A small helical protein that binds the side of a β-sheet faces a mixed chemical problem. On this site of a fibronectin type-III domain-containing protein from Nocardia, aromatic and aliphatic side chains lay among charged groups and polar backbone atoms, and any polar group that a binder shields from water needs a new partner.

Target sequence: MSCRAGLGGTAALRVAIEFSAAAPRSLVVSWSPDTVSGAHCKKLEYARIFLVALGTEPQRIYLDIVDRHPATSLQLSEALTAGEYAIEIDAYGSASWGDGRLDARGRSTSFTVV

Starting minibinder, 68 residues: NPPPPNPAERRRLRAMRRYVRRRMRLVARLYMANRRSKNPDPEFHQALISTYERLMARLAALEAALAQ

Structure prediction before any mutation:
């Protein structure tokens, strides 16, 4: 089995979120490759995490940069406007250190901020 | 003053310090790579600075806790 997230393409990520029951703007996000599991997949070295505002004028809001561990806690700003959002992960392997090439990307299901 | 951390808490604090230091090295590498890029991204530049500042503050708190 081999991964096709190679030289010309951006691989898909599965992105899962889980909100805290006690703190509605606190969540854990995790991600994994959305491909056939295989011993030859490149390791992802770091990720950029964005909040995406959905609607007629979509925008991406930077949240964090994390290393290869594929999960993190997030705290959404209290100033965030009510609306529909999703978490987007841009992930990079070691070959992307100097050129900024995106190796994998995924987006969570949408959620409502009130 | 809070009591000094017990041995289990010290192990957790040291592990967190290692993690924060690893993230700081990553952010520093990305900062230098973005500066040297043919098309530096100014939004990414600002994100890297703000992230590094938060990590520096976290590291200082961890080092203070471990020094007790």
């Amino acid at each position: 089995m081999s991964c096709r997230a190679g030289l010309g393409g951006t691989a898909a990520l599965r992105v899962a979120i889980e909100f805290s029951a006690a703190a509605p703007r606190s969540l854990v996000v995790s991600w994994s490759p959305d491909t056939v599991s295989g011993a030859h997949c490149k390791k992802l070295e770091y990720a950029r995490i964005f909040l995406v505002a959905l609607g007629t004028e979509p925008q991406r809001i930077y949240l964090d940069i994390v290393d290869r561990h594929p999960a993190t806690s997030l705290q959404l700003s209290e100033a965030l406007t009510a609306g529909e959002y999703a978490i987007e992960i841009d992930a990079y392997g070691s070959a992307s250190w100097g050129d900024g090439r995106l190796d994998a990307r995924g987006r969570s299901t949408s959620f409502t901020v009130v | 003053n809070p009591p000094p951390p017990n041995p289990a808490e010290r192990r957790r604090l040291r592990a967190m310090r290692r993690y924060v230091r690893r993230r700081m090295r990553l952010v520093a590498r990305l900062y230098m790579a973005n500066r040297r890029s043919k098309n530096p991204d100014p939004e990414f530049h600002q994100a890297l600075i703000s992230t590094y500042e938060r990590l520096m503050a976290r590291l200082a708190a961890l080092e203070a806790a471990l020094a007790q």

All structures and effects described here came from computational prediction, and none was measured. Each mutant was built on the best design so far, called the reference, and compared with it.

At the start, the binder's first helix formed salt bridges from Arg22 to target Asp67 and from Arg23 to target Asp64. Its Leu26 and Leu30 lay against target Tyr46 and Trp97. From the second helix, Phe44, Ala47, Leu48, Thr51 and Arg54 covered the target's strand residues Arg48, Tyr62, Asp64 and Ile65.

D41T, in a binder loop, was predicted to impair binding. Asp41 had no stable partner, while threonine grazed target Asp99 and binder Ala33 settled against target Trp97. These small gains did not explain the loss.

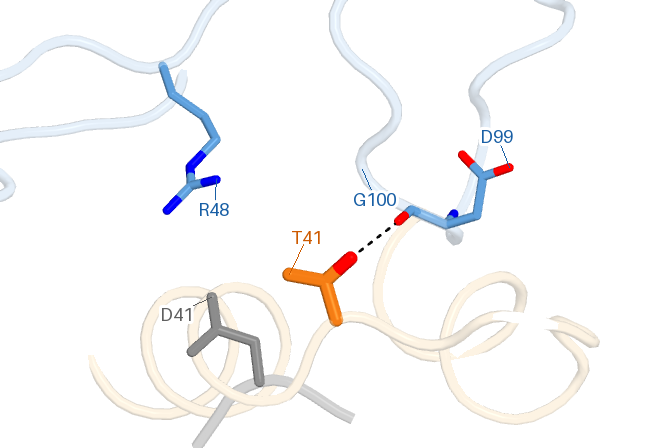
D41T is shown with the old side chain in gray, the new one in orange, and target Arg48, Asp99 and Gly100 in blue. Here and below, any dashes link polar atoms that lie close in one sampled model; only those that persist from model to model count as bonds in the text.

The A33V/A47G mutant was predicted to bind much more weakly. Binder Ala33 had brushed target Trp97 and Gly98, and binder Ala47 had rested on target Tyr62, but the mutant could not be placed reliably. Valine may have crowded the target loop, or glycine may have removed a contact and loosened the second helix.

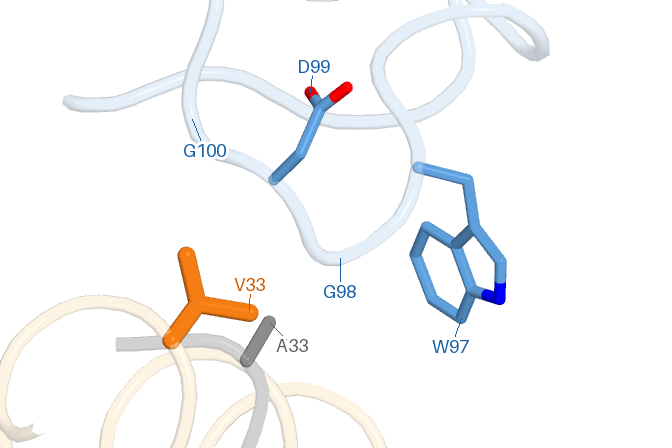
A33V is shown beside target Trp97, Gly98, Asp99 and Gly100.

For L30I/L48K, the predicted effect was strongly negative. Binder Leu30 had touched target Tyr46 and Trp97, and binder Leu48 had covered target Ile65. No dependable binding arrangement remained. A charge facing a hydrophobic residue was a plausible cause, although altered branching at position 30 could also have contributed.

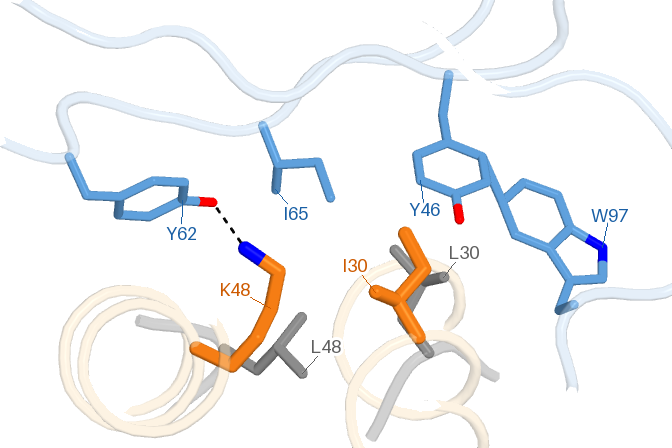
L30I/L48K is shown with target Tyr46, Tyr62, Ile65 and Trp97.

The Y19R/T51I mutant was predicted to bind much more tightly and became the reference. In the first helix, Tyr19 had only skimmed target Asp67, whereas arginine lay against target His69. In the second, Thr51 had hydrogen-bonded to target Tyr62, whereas isoleucine packed against target Asp64 and Ile65. Binder Phe44 also gained contact with target Tyr62. Longer reach toward the loop and more nonpolar surface over the strand may both have helped, but their shares could not be separated.

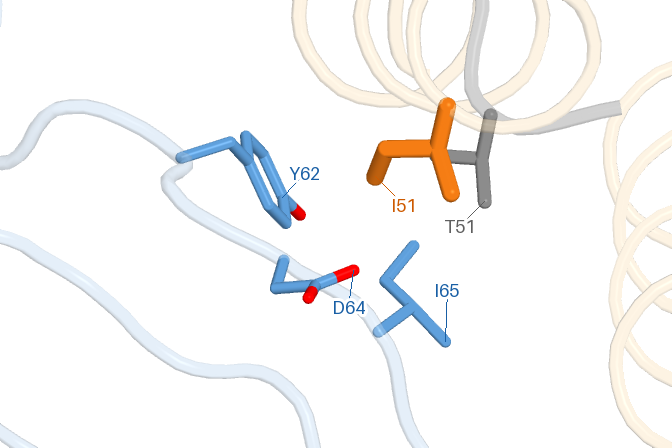
T51I is shown with target Tyr62, Asp64 and Ile65.

F44Q, in the second helix, was predicted to impair binding severely. Phenylalanine had spanned target Arg48, Tyr62 and Ile65. Glutamine hydrogen-bonded to that arginine and still touched the tyrosine, but lost the isoleucine. Binder Arg23 also lost its bond to the target backbone, and binder Leu26 left target Asp67. A new hydrogen bond apparently could not replace hydrophobic coverage.

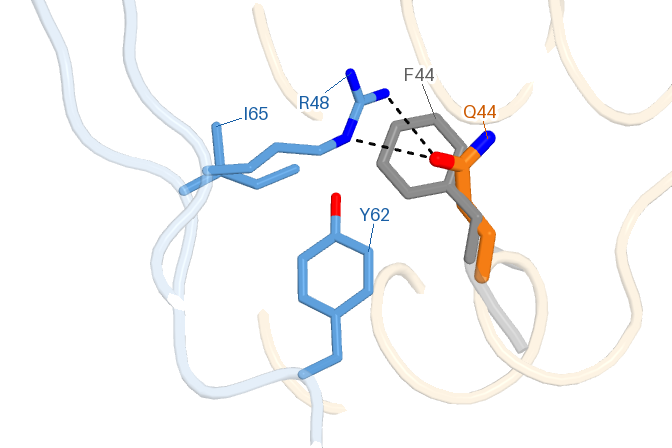
F44Q is shown among target Arg48, Tyr62 and Ile65.

I51R had a large negative predicted effect. Binder Ile51 had fitted against target Asp64 and Ile65, and with arginine the complex became uncertain. A nearby aspartate might seem to invite a positive charge, but this position probably needed compact nonpolar packing.

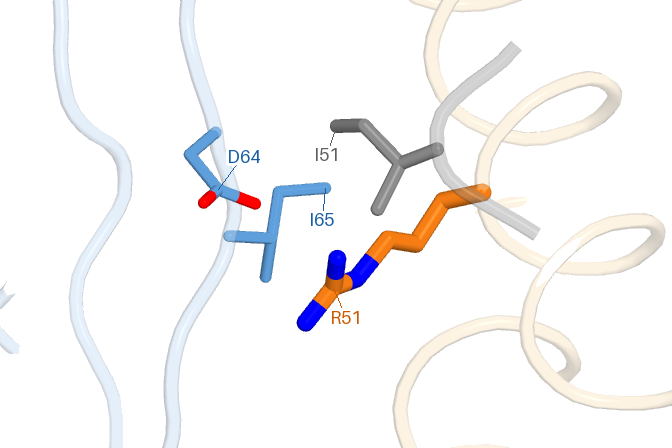
I51R is shown next to target Asp64 and Ile65.

With L26P/I51E, predicted binding was far weaker. The binder adopted a different orientation, in which position 26 lost target Tyr46 and Asp67 and position 51 lost target Asp64 and Ile65. Proline disrupts helical hydrogen bonding, and glutamate could have repelled target Asp64, so either mutation might have been responsible.

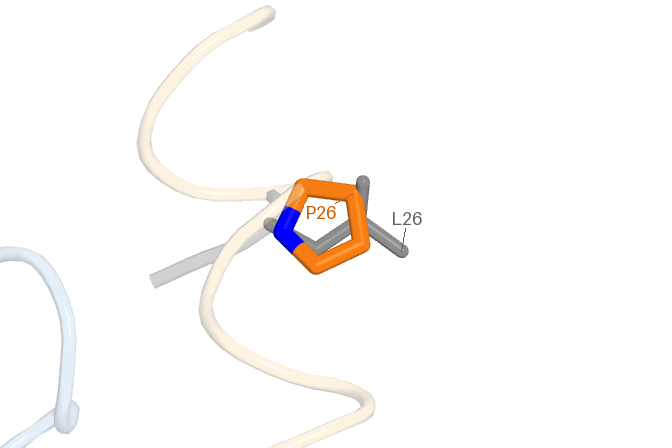
L26P is shown with the old binder overlaid on the new pose and no target residue close enough to draw.

E43Q left predicted binding essentially unchanged and was not kept. Glu43, in the second helix, had made only glancing contact with target Tyr62. Glutamine packed against that ring and hydrogen-bonded to the backbone of target Arg60. Exposed hydrogen bonds compete with water, which may be why the added contacts brought no clear benefit.

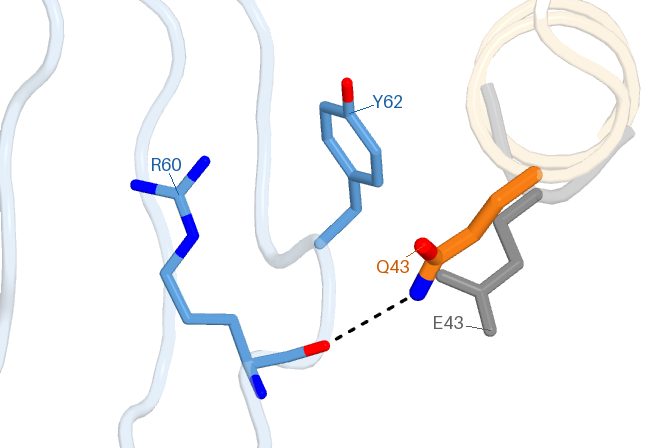
E43Q is shown with target Arg60 and Tyr62.

L26A/R54W was predicted to weaken binding greatly. Binder Leu26 had lain against target Tyr46 and Asp67, while binder Arg54 had, in this reference, hydrogen-bonded to the backbone of target Leu63. The mutant had no trustworthy placement. Lost packing in the first helix, a bulky ring replacing a flexible donor in the second, or both could have accounted for this.

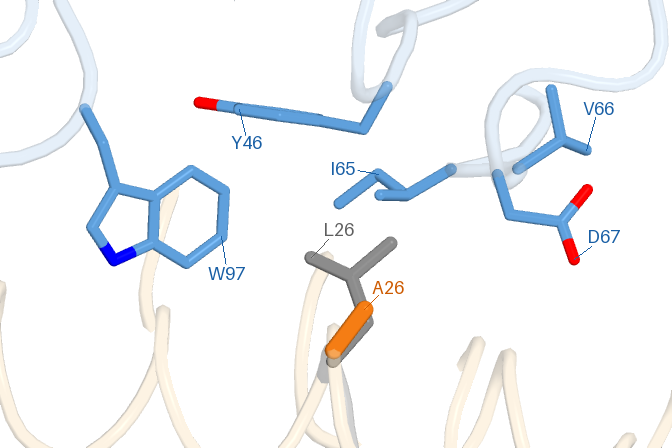
L26A is shown overlaid on the earlier design's pose, with target Tyr46, Ile65, Val66, Asp67 and Trp97.

The predicted effect of L48I was neutral, and leucine stayed. Binder Leu48 had packed against target Ile65, which isoleucine touched only lightly. The position seemed to tolerate looser contact when size and hydrophobicity were preserved.

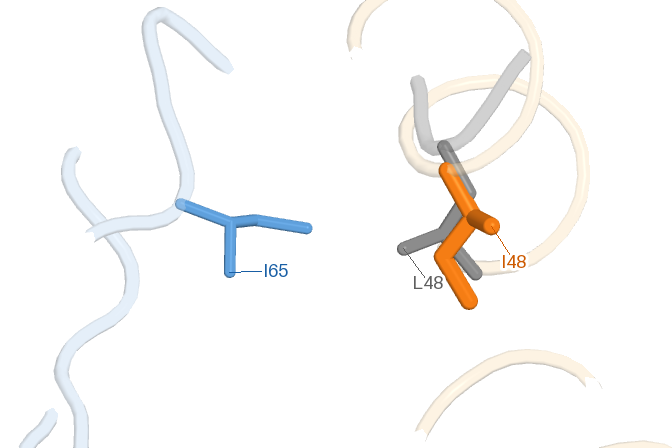
L48I is shown beside target Ile65.

L48R was predicted to impair binding sharply. The leucine that had met target Ile65 was gone, and no convincing complex emerged. This echoed the earlier lysine-containing mutant, but the single mutation gave more direct evidence that a long, charged side chain suited binder position 48 poorly.

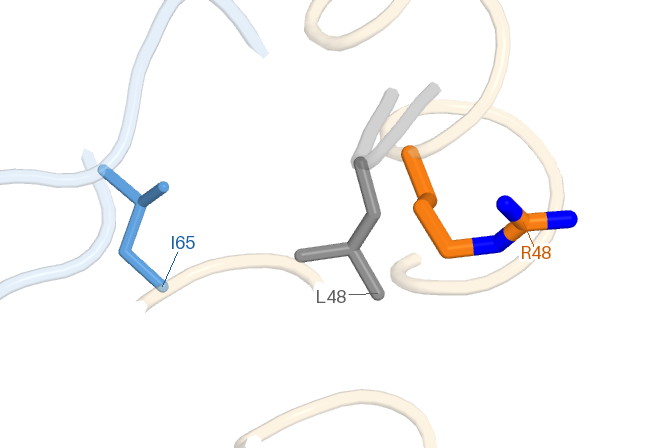
L48R is shown beside target Ile65.

The F44L mutant was predicted to bind about as tightly as the reference and was not carried forward. Leucine retained contact with target Arg48 and Tyr62 but not Ile65. Because glutamine had lost that same contact and fared much worse, nonpolar character at binder position 44 probably mattered more than aromaticity or reaching target Ile65.

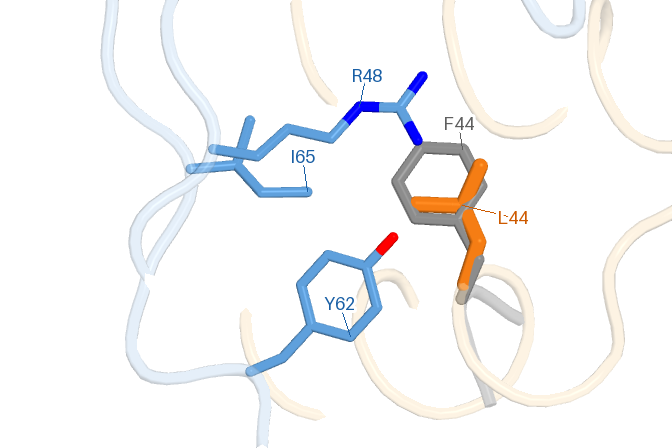
F44L is shown among target Arg48, Tyr62 and Ile65.

For D41R/A47L, the predicted effect was strongly negative. Binder Asp41 had lightly touched target Tyr62 in the reference, and binder Ala47 had sat against it. The mutant bound in another orientation, with neither position holding a partner. Leucine may have been too large for the space beside the ring, though the charge reversal in the binder loop could not be excluded.

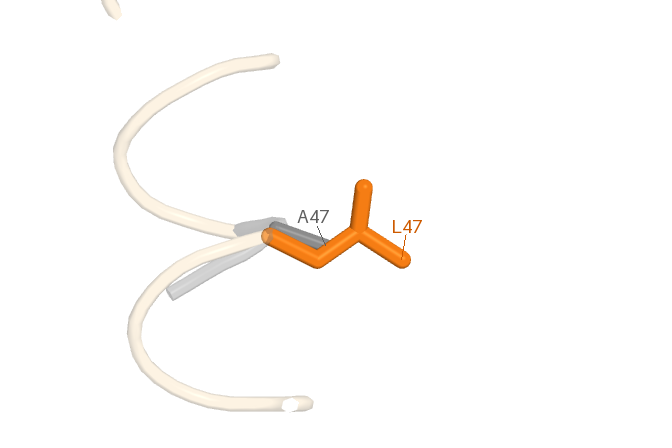
A47L is shown with the old binder overlaid on the new pose and no target residue within drawing distance.

R23N, in the first helix, was predicted to improve binding, and this mutant became the reference. Arginine had formed a salt bridge with target Asp64 and a hydrogen bond to the backbone of target Ile65. Asparagine instead packed against target Val66 and bonded to the backbone of target Asp67. Binder Leu26 lost contact with that aspartate, but binder Arg19 gained packing against it and hydrogen bonds to the backbones of target His69 and Ala71. The shorter side chain seemed to let its neighbor, one helical turn away, engage the target more fully.

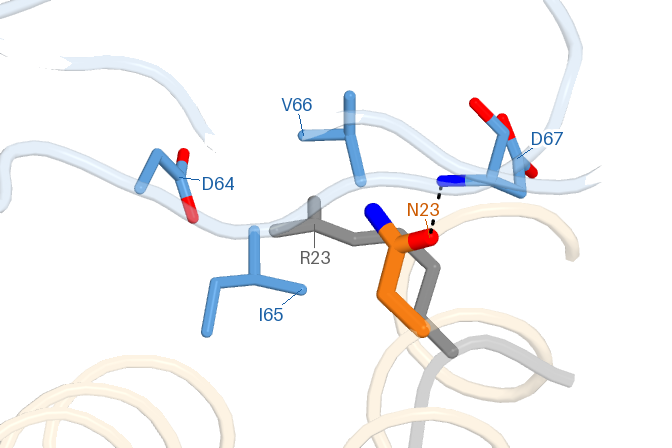
R23N is shown with target Asp64, Ile65, Val66 and Asp67.

The R19A/R29T mutant was predicted to bind more weakly. Alanine lost all that binder Arg19 had provided, including a salt bridge to target Asp67 and the backbone hydrogen bonds. Threonine gave up only a faint contact between binder Arg29 and target Ala95. Binder Asn23 also slipped off target Val66, and binder Arg22 came near the like charge of target Arg68. The contacts pointed toward position 19, but the pair could not establish that.

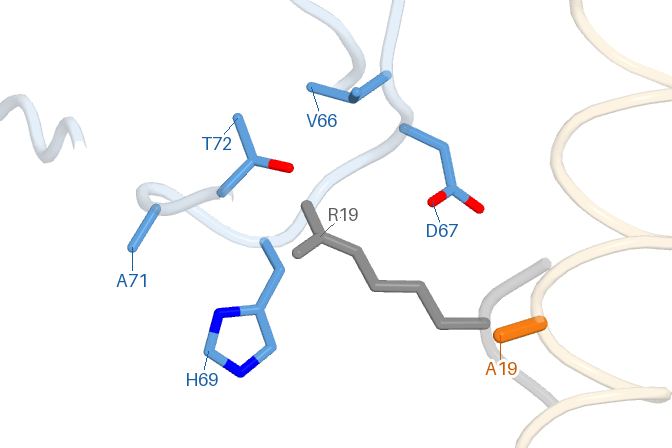
R19A is shown with target Val66, Asp67, His69, Ala71 and Thr72.

R19V had a negative predicted effect. Valine held none of arginine's contacts with target Asp67, His69 and Ala71, and binder Asn23 again lost target Val66. This isolated a contribution from Arg19 and suggested that binder positions 19 and 23 supported each other.

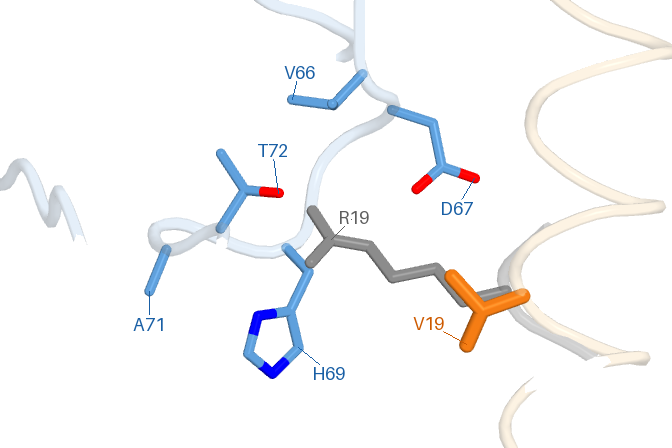
R19V is shown with target Val66, Asp67, His69, Ala71 and Thr72.

With L48F, the binder was predicted to bind much more weakly. Unlike leucine, phenylalanine made no lasting contact with target Ile65, which binder Leu26 and Leu30 now touched. Binder Asp41 gained a hydrogen bond to target Tyr62, while binder Phe44 lost target Arg48. The ring was probably too bulky to fit without rearranging the interface, so hydrophobicity alone appeared insufficient.

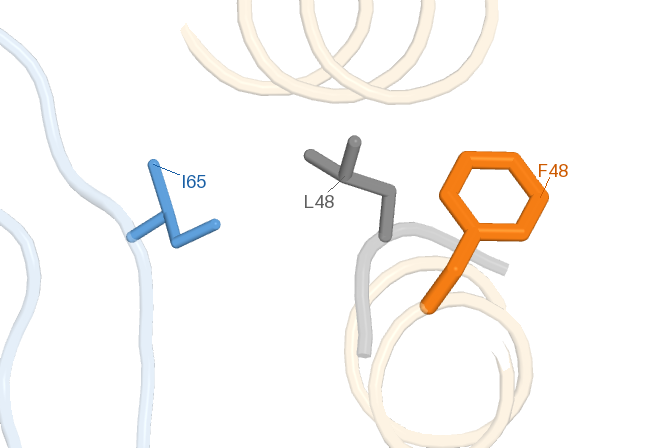
L48F is shown beside target Ile65.

L30V was predicted to impair binding greatly. Valine kept leucine's contacts with target Tyr46 and Ala95 and added target Ile65. Binder Leu26 also reached that isoleucine, and binder Ala33 met target Ser96. Farther along the helix, however, binder Arg19 lost its packing on target Asp67 and its bond to the backbone of target His69, and binder Asn23 lost target Val66. The shorter, β-branched residue may have tilted the helix at the expense of these contacts.

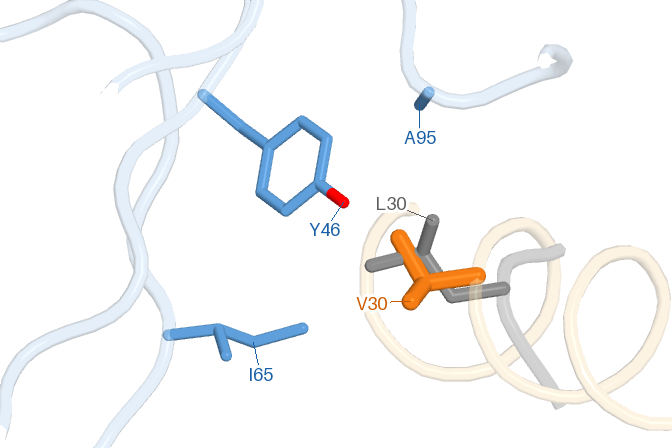
L30V is shown with target Tyr46, Ile65 and Ala95.

The best design overall carried Y19R/R23N/T51I. It was predicted to bind much more tightly than the starting minibinder, and its interface was modelled with confidence.

Final sequence: NPPPPNPAERRRLRAMRRRVRRNMRLVARLYMANRRSKNPDPEFHQALISIYERLMARLAALEAALAQ

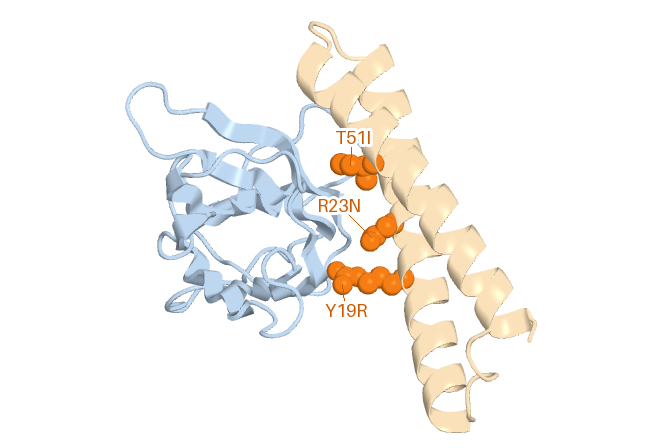
The whole final complex is shown with the target in pale blue, the binder in pale orange and the side chains of Y19R/R23N/T51I as orange spheres.

The predictions favored a binder that combined a polar grip on the target segment from Val66 to Ala71 with closely fitted nonpolar packing over target Tyr46, Tyr62 and Ile65. On the first helix, that meant a long, cationic hydrogen-bond donor at position 19 and a short amide at 23, beside the untested salt bridge from Arg22. Leucine was preferred at 30 and retained at 26, although 26 was changed only in double mutants. On the second helix, the predictions favored phenylalanine or leucine at 44, leucine or isoleucine at 48, isoleucine at 51 and, on evidence from double mutants alone, alanine at 47. Binder Arg54 supplied a backbone hydrogen bond whose value was never isolated.

The changes to avoid in the binder, by these predictions, were charge at 48 or 51, a polar amide at 44, an aromatic ring at 48, shorter side chains at 19 or 30, threonine at 41, and probably proline or glycine within the helices. Added contacts were a poor guide by themselves, since several mutants gained some with no predicted benefit.